The target is a bacterial four helix bundle protein.

Target sequence: MALIVSFRDLDVYKLAREQAWRIFTITKLFPKEERYSLTDQIRRSSRAVDALIAEAWARRRYRAAFVNKINEAMGEAMETQAWLDQAYDCRYLDREQHHELDGAWQHIGAMLNKMIDRADDFCKVSRK

Starting binder sequence: GLTPEEAARRLVELFKGEDAETVFRILFEVFLAMQDLARALKRIAREDPGSEEGKRIYKAYKEVQRFNWALARYLFELKGEIIRREEEEAARQ

Folding the sequences together gives this model.
């Protein structure tokens, strides 16, 4: 569609940005002892995802570069799920909070997998 | 020569037939350990990037990354299967 003119128009970017904000908000309730450990780790990984999507978009001219950046984003999404599991194990999240957040990051990962599968659709703009 | 993608596939095959949640937990820990390894390799390579040792370490970093990307793709699919099974079981109750 000619309506996607910025990485900001990508559904996966919008979701990743929203979910990183939710991670920021929920982690305000984590014990301050985690400030430079679990809280720092989960905020880093969640925020990395939307940034890597934007970087992948900028590199659409080069399929391998695009795919590499989306793969990197997928790894950070998986790592965010790992930190959510640890937050749940530590009782910083209840079962419902964990289920909802984990599901959202699972969805982001699935969308990133689909982007890799359809990389040619994102990269065909560059023809020479 | 075994590509990183082939190595990840072979690791996954070692658990064929095992309980899906058990496989996920084990391979997820492998993924996390390998992510930490990749970060360490990248950091060390950047300390002396022009040297032959730095170049070898950077190559190792890229291979670990490729391995972990393949593993992460499998883990997302496996987690999706686990979630679907849990939803089907809940619907029966």
């Amino acid at each position: 569609m000619a309506l996607i003119v910025s990485f900001r128009d990508l559904d996966v970017y919008k979701l990743a940005r929203e979910q990183a904000w939710r991670i920021f908000t929920i982690t305000k309730l984590f014990p301050k002892e985690e400030r430079y450990s679990l809280t720092d780790q989960i905020r880093r990984s969640s925020r990395a995802v939307d940034a890597l999507i934007a970087e992948a978009w900028a590199r659409r001219r080069y399929r391998a570069a695009f795919v590499n950046k989306i793969n990197e984003a997928m790894g950070e999404a998986m790592e965010t799920q790992a930190w959510l599991d640890q937050a749940y194990d530590c009782r910083y999240l209840d079962r419902e909070q964990h289920h909802e957040l984990d599901g959202a990051w699972q969805h982001i990962g699935a969308m990133l997998n689909k982007m890799i599968d359809r990389a040619d659709d994102f990269c065909k703009v560059s023809r020479k | 020569g075994l590509t990183p993608e082939e190595a990840a596939r072979r690791l996954v095959e070692l658990f064929k037939g095992e309980d899906a949640e058990t496989v996920f937990r084990i391979l997820f820990e492998v993924f996390l350990a390998m992510q930490d390894l990749a970060r360490a390799l990248k950091r060390i390579a950047r300390e002396d990037p022009g040297s032959e040792e730095g170049k070898r370490i950077y190559k190792a970093y890229k291979e670990v990354q490729r391995f972990n990307w393949a593993l992460a793709r499998y883990l997302f699919e496996l987690k999706g299967e686990i979630i679907r099974r849990e939803e089907e079981e809940a619907a029966r109750q």

All structures and binding outcomes here are computed predictions, not measurements.

Q: What happens when the binder's Phe76 is swapped to Leu?

A: Phe76 rests against the target's Met74, Ala77, Met78, Gln106 and Gly109, with a backbone hydrogen bond to Gln106. The swap ranks better, and this design becomes the baseline. Leu76 keeps the hydrogen bond and lies against Gly109 and Asn113. A smaller nonpolar side chain may fit this stretch of helix more comfortably.

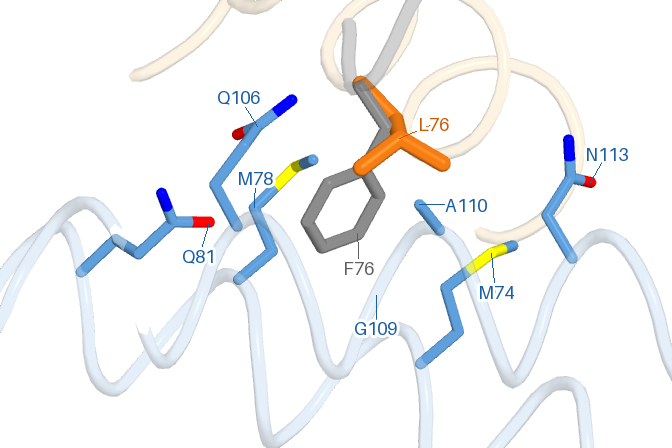
Phe76 to Leu, with the old side chain in gray, the new one in orange and target residues, including Gln106, Gly109 and Asn113, in blue. The close-ups each come from a single predicted structure, whose polar contacts are dashed; only those that persist from model to model count as bonds in the text.

Q: How does Ala72 to Met fare?

A: The binder's Ala72 only grazes the target's Met78. The design ranks better with methionine, so the swap is carried forward. Met72 reaches the target's Asn71, Met74 and Met78, while the binder's Arg73 gives up its contact with Met74. The long, flexible side chain probably fills space that alanine leaves empty.

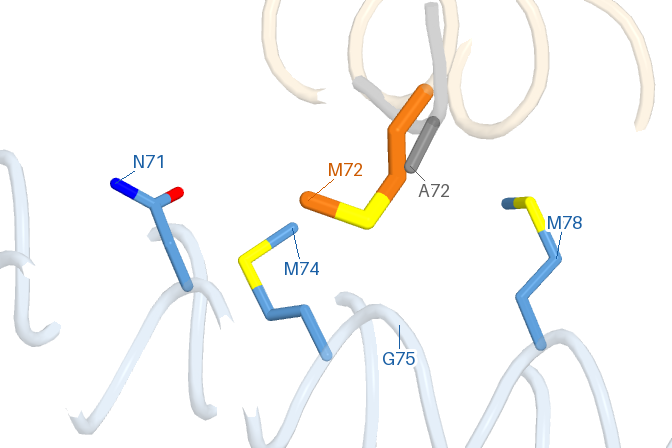
Ala72 to Met, beside the target's Asn71, Met74 and Met78.

Q: What about Arg39 to Glu, Lys62 to Gln and Arg73 to Thr together?

A: Arg39 forms salt bridges with the target's Glu76 and Glu79, close to the like-charged Arg44. Lys62 brushes Asn68, and Arg73 bonds to Asn113 and Asp117. This trial ranks far worse, and the baseline stands. The model cannot place the variant reliably. Putting a negative charge beside the target's glutamates is a plausible cause, though the swaps cannot be separated here.

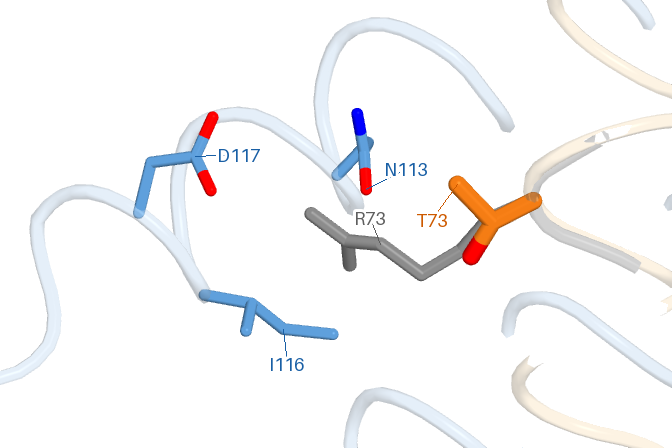
Arg73 to Thr near the target's Asn113, Ile116 and Asp117, with the variant overlaid on the earlier design's pose.

Q: What comes of Ile83 to Arg, Arg85 to Glu and Glu87 to Asp?

A: Ile83 leans on the target's Gln106, while Arg85 and Glu87 have no lasting contact with the target. The combination ranks better and becomes the baseline. Arg83 stays against Gln106, adding a salt bridge to Asp102 and a hydrogen bond to the backbone of His99. Asp87 also hydrogen-bonds to His99, and Glu85 remains out of contact. Matching this polar patch with polar partners likely helps, but no single swap can take the credit.

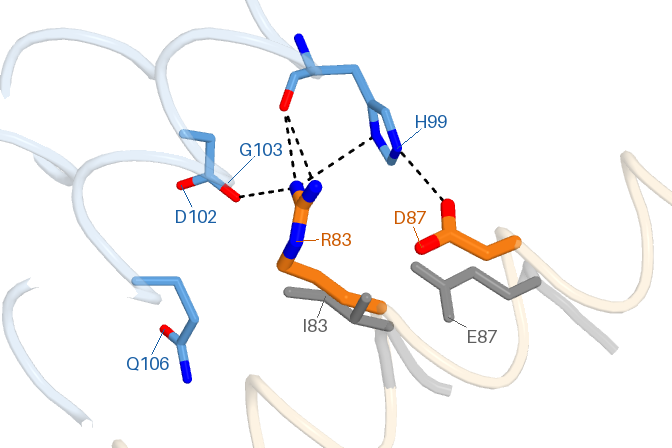
Ile83 to Arg and Glu87 to Asp, with the target's His99, Asp102 and Gln106.

Q: What does Arg73 to Lys do?

A: In the current baseline's model, Arg73 hydrogen-bonds to the target's Asn71. The ranking is about the same, and arginine stays. Lys73 bonds to Asn113 instead, so one polar contact seems to stand in for another.

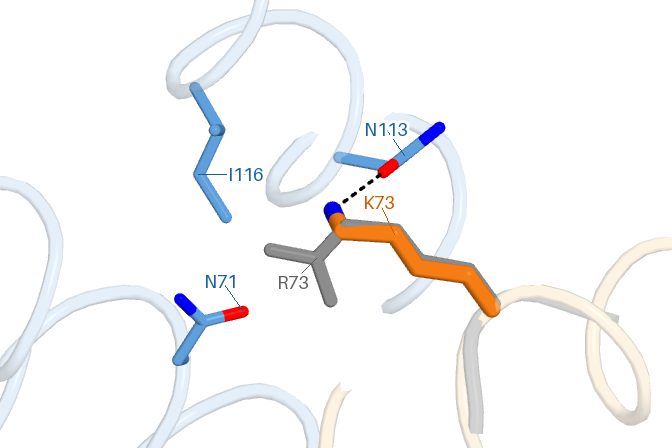
Arg73 to Lys, near the target's Asn71 and Asn113.

Q: And Leu32 to Phe?

A: Leu32 sits against the target's Glu79 and Ala82. With phenylalanine the design ranks worse, and the swap is dropped. Phe32 touches the same residues, but the binder's Gln35 loses its hydrogen bond to Glu79. The larger ring may disturb its neighbors without gaining anything in return.

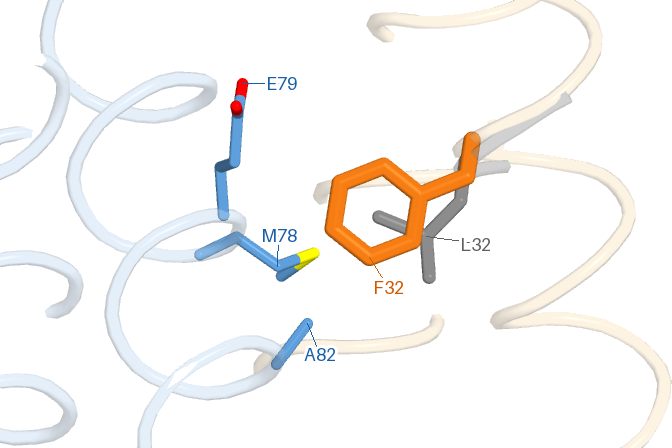
Leu32 to Phe, facing the target's Glu79 and Ala82.

Q: How do Phe31 to Leu, Leu75 to Val and Glu86 to Pro work out together?

A: Phe31 covers the target's Gly75 and Met78, Leu75 also meets Met78, and Glu86 just reaches His99. The result ranks far worse and is set aside. No dependable bound arrangement emerges. Shrinking both side chains may loosen the fit around Met78, and proline may disrupt the binder's third helix, so the cause is uncertain.

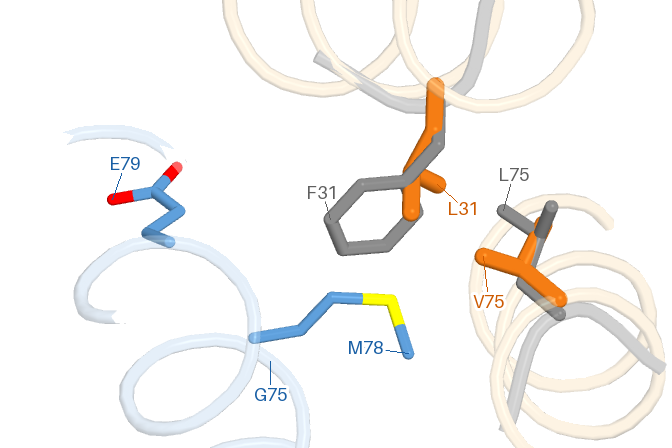
Phe31 to Leu and Leu75 to Val by the target's Gly75 and Met78, with the variant overlaid on the earlier design's pose.

Q: What follows from Leu76 to Glu?

A: The binder's Leu76 lies against the target's Gly109 and Asn113, with its backbone bonded to Gln106. This single swap ranks far worse, so leucine remains. The new glutamate loses those contacts and only skims Met74 and Met78, and the binder's Gln35 no longer bonds to Glu79. A charge is probably costly on a largely nonpolar surface that offers it no partner.

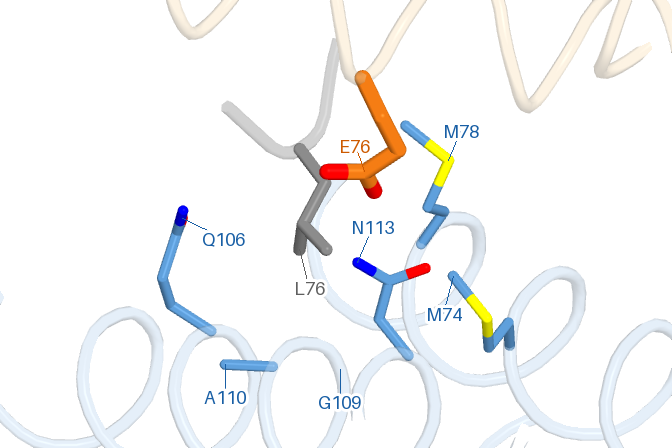
Leu76 to Glu, among the target's Met74, Met78, Gln106, Gly109 and Asn113.

Q: What about Phe31 to Arg, Met72 to Glu and Leu75 to Phe?

A: All three original residues touch the target's Met78, with Phe31 also on Gly75 and Met72 on Asn71 and Met74. The variant ranks far worse, leaving the baseline unchanged. Its position on the target is too uncertain to read contacts from. Bringing charges into this nonpolar cluster is a likely problem, although the bulkier Phe75 could contribute.

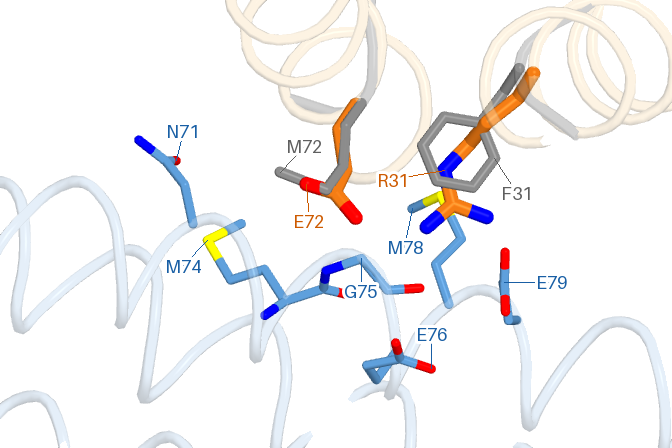
Met72 to Glu and Phe31 to Arg near the target's Met74, Gly75 and Met78, with the variant overlaid on the earlier design's pose.

Q: Where do Phe24 to Tyr, Phe28 to Leu and Gln35 to Arg leave the design?

A: Phe24 has no consistent target contact, Phe28 rests on the target's Met78 and Ala82, and Gln35 hydrogen-bonds to Glu79. Together the swaps rank better, and all three enter the baseline. Tyr24 grazes Asp85, and Leu28 keeps the old ring's partners. Arg35 lies over Gly75 and forms salt bridges with Glu76 and Glu79, despite the target's Arg44 nearby. That charge pairing is an appealing explanation, but this trial does not isolate it.

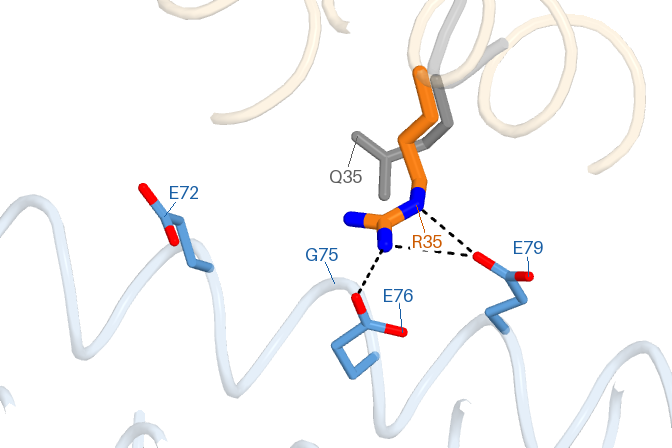
Gln35 to Arg, with the target's Gly75, Glu76 and Glu79.

Q: How does Arg73 to Asn compare?

A: In this baseline, Arg73 has a hydrogen bond to the target's Asn113 and a salt bridge to Asp117. The two designs rank about level, and the baseline is kept. Asn73 makes only glancing contact with Met74 and Asn113. The lost bonds may be worth little because water competes for them at the interface's edge.

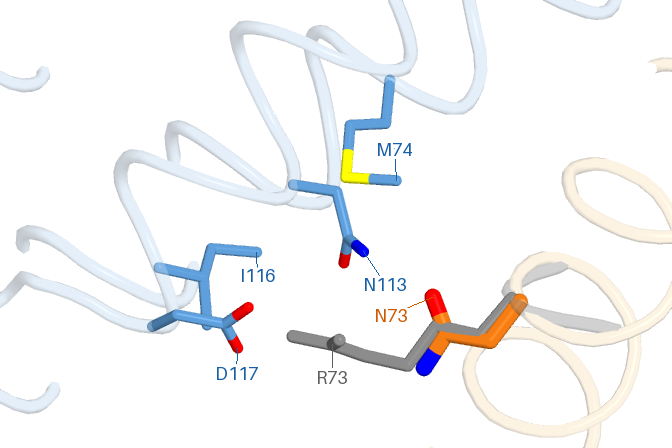
Arg73 to Asn, near the target's Met74, Asn113 and Asp117.

Q: And Arg73 to Gln?

A: The swap starts from the same arginine, bonded to the target's Asn113 and Asp117. The ranking is essentially unchanged, so Arg73 stays. Gln73 keeps the hydrogen bond to Asn113 without the salt bridge, again suggesting that this position does not need a charge.

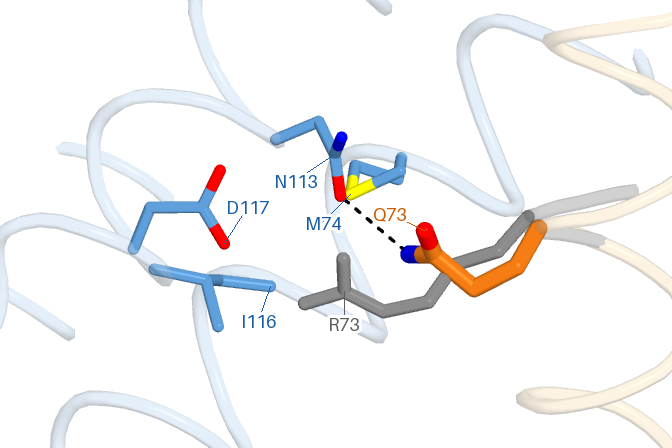
Arg73 to Gln, beside the target's Asn113 and Asp117.

Q: What happens with Lys62 to Gln, Met72 to Phe and Gly80 to Tyr?

A: Lys62 and Gly80 lightly touch the target's Asn68 and Gln106 respectively, while Met72 nestles against Asn71, Met74 and Met78. The set ranks far worse and is discarded. Phe72 trades Asn71 for Gly109, Tyr80 merely brushes Gln106, and Gln62 has no stable contact. The binder's Phe31 and Arg35 gain contacts around Gly75, but Leu28 and Leu32 leave Ala82, and Arg39 loses its salt bridge to Glu79. The added bulk may shift the binder, though no one swap can be blamed.

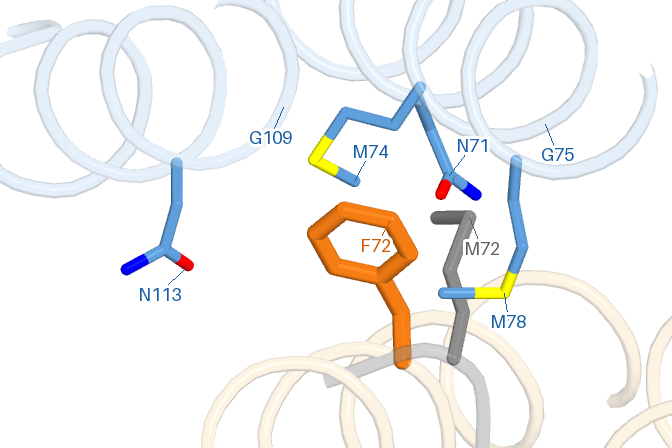
Met72 to Phe, with the target's Asn71, Met74, Met78 and Gly109.

Q: What is the effect of Leu28 to Trp?

A: Leu28 fits against the target's Met78 and Ala82. Tryptophan ranks worse, and the baseline holds. Trp28 keeps both contacts and adds Glu79, but the binder's Phe31 comes off Met78, and Leu32 comes off Glu79 and Ala82. The large ring appears to gain surface at its neighbors' expense.

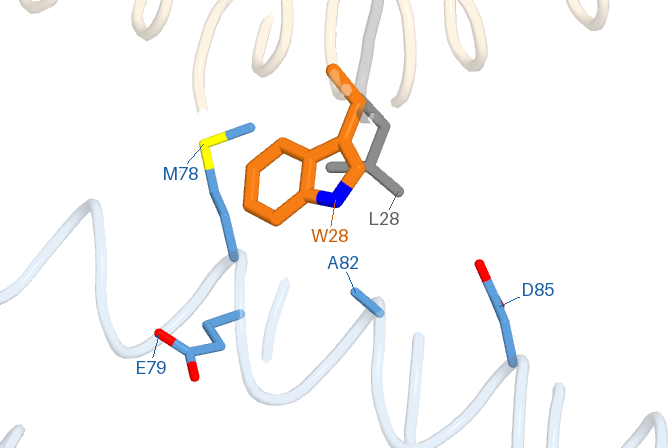
Leu28 to Trp, against the target's Met78, Glu79 and Ala82.

Q: How about Phe31 to Trp, Leu75 to Val and Asp87 to Ala?

A: Phe31 and Leu75 both contact the target's Met78, and Asp87 hydrogen-bonds to His99. This variant ranks about even with the baseline and is not adopted. Trp31 spreads over Gly75, Met78 and Glu79, and Val75 still reaches Met78. Ala87 lets go of His99, while the binder's Leu32 loses Glu79 and Leu76 loses Ala110. Gains and losses may cancel, and Val75 is evidently tolerable in this company.

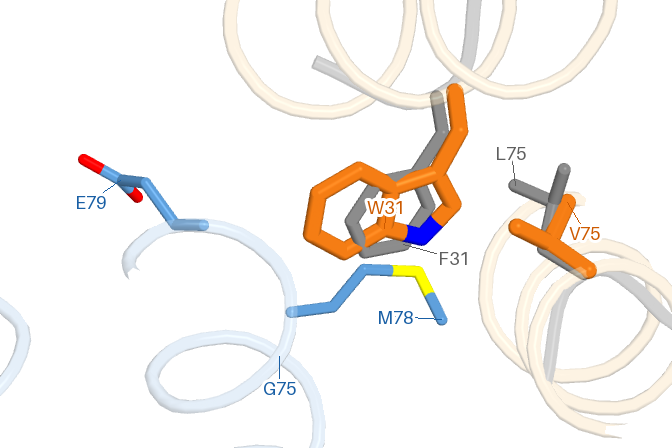
Phe31 to Trp and Leu75 to Val, by the target's Gly75, Met78 and Glu79.

Q: What do Arg73 to Asn, Leu76 to Ile and Lys79 to Ala do together?

A: Arg73 bonds to the target's Asn113 and Asp117. Leu76 lies along Gly109, Ala110 and Asn113, its backbone bonded to Gln106, and Lys79 pairs with Asp102 while leaning on Gln106. The design ranks far worse, so none of the swaps is kept. The model finds no trustworthy placement for it. Since Asn73 alone makes little difference, suspicion falls on isoleucine's different branching, the loss of Lys79's salt bridge, or the combination.

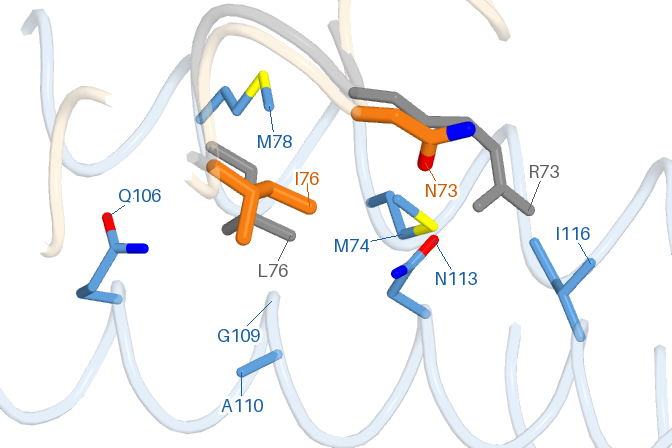
Leu76 to Ile and Arg73 to Asn near the target's Gln106, Gly109 and Asn113, with the variant overlaid on the earlier design's pose.

Q: Which design comes out best overall?

A: It is the baseline carrying Tyr24, Leu28, Arg35, Met72, Leu76, Arg83, Glu85 and Asp87. It ranks far better than the starting binder, and its interface is predicted with confidence.

Final binder sequence: GLTPEEAARRLVELFKGEDAETVYRILLEVFLAMRDLARALKRIAREDPGSEEGKRIYKAYKEVQRFNWALMRYLLELKGEIRREEDEEAARQ

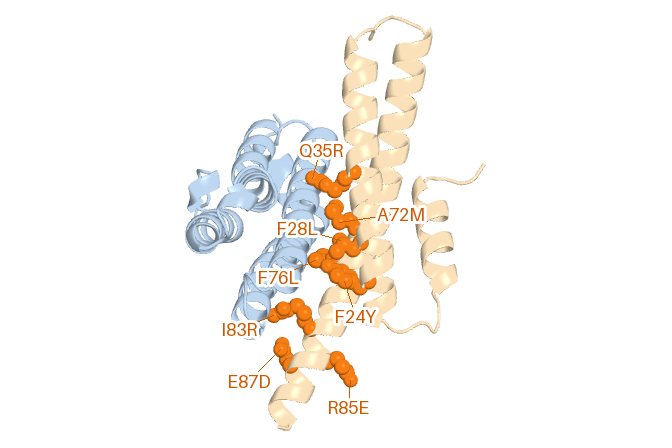
The whole final complex, with the target in pale blue, the binder in pale orange and side chains that differ from the start as orange spheres.

Q: What does this target want from a binder?

A: The predictions favor a nonpolar center with polar partners on either side. The binder's Leu28, Phe31, Met72 and Leu75 gather around the target's Met78, with Leu32 on Glu79 and Ala82 and Trp69 on Asn68 and Asn71. Single swaps support methionine over alanine at binder position 72, and leucine at position 76, facing the target's Gly109.

On one side, the favored design sets Arg35 and Arg39 against the target's Glu76 and Glu79. On the other, Lys79 and Arg83 pair with the target's Asp102, while Arg83 and Asp87 bond to His99. The evidence for these comes from combined swaps, so their individual worth is less certain. Binder position 73 is forgiving, accepting arginine, lysine, asparagine or glutamine.

The predictions argue against extra bulk such as tryptophan at binder position 28 or phenylalanine at 32, and strongly against glutamate at 76. More tentatively, they discourage charges at 31 and 72, an acidic residue at 39 and proline within the third helix.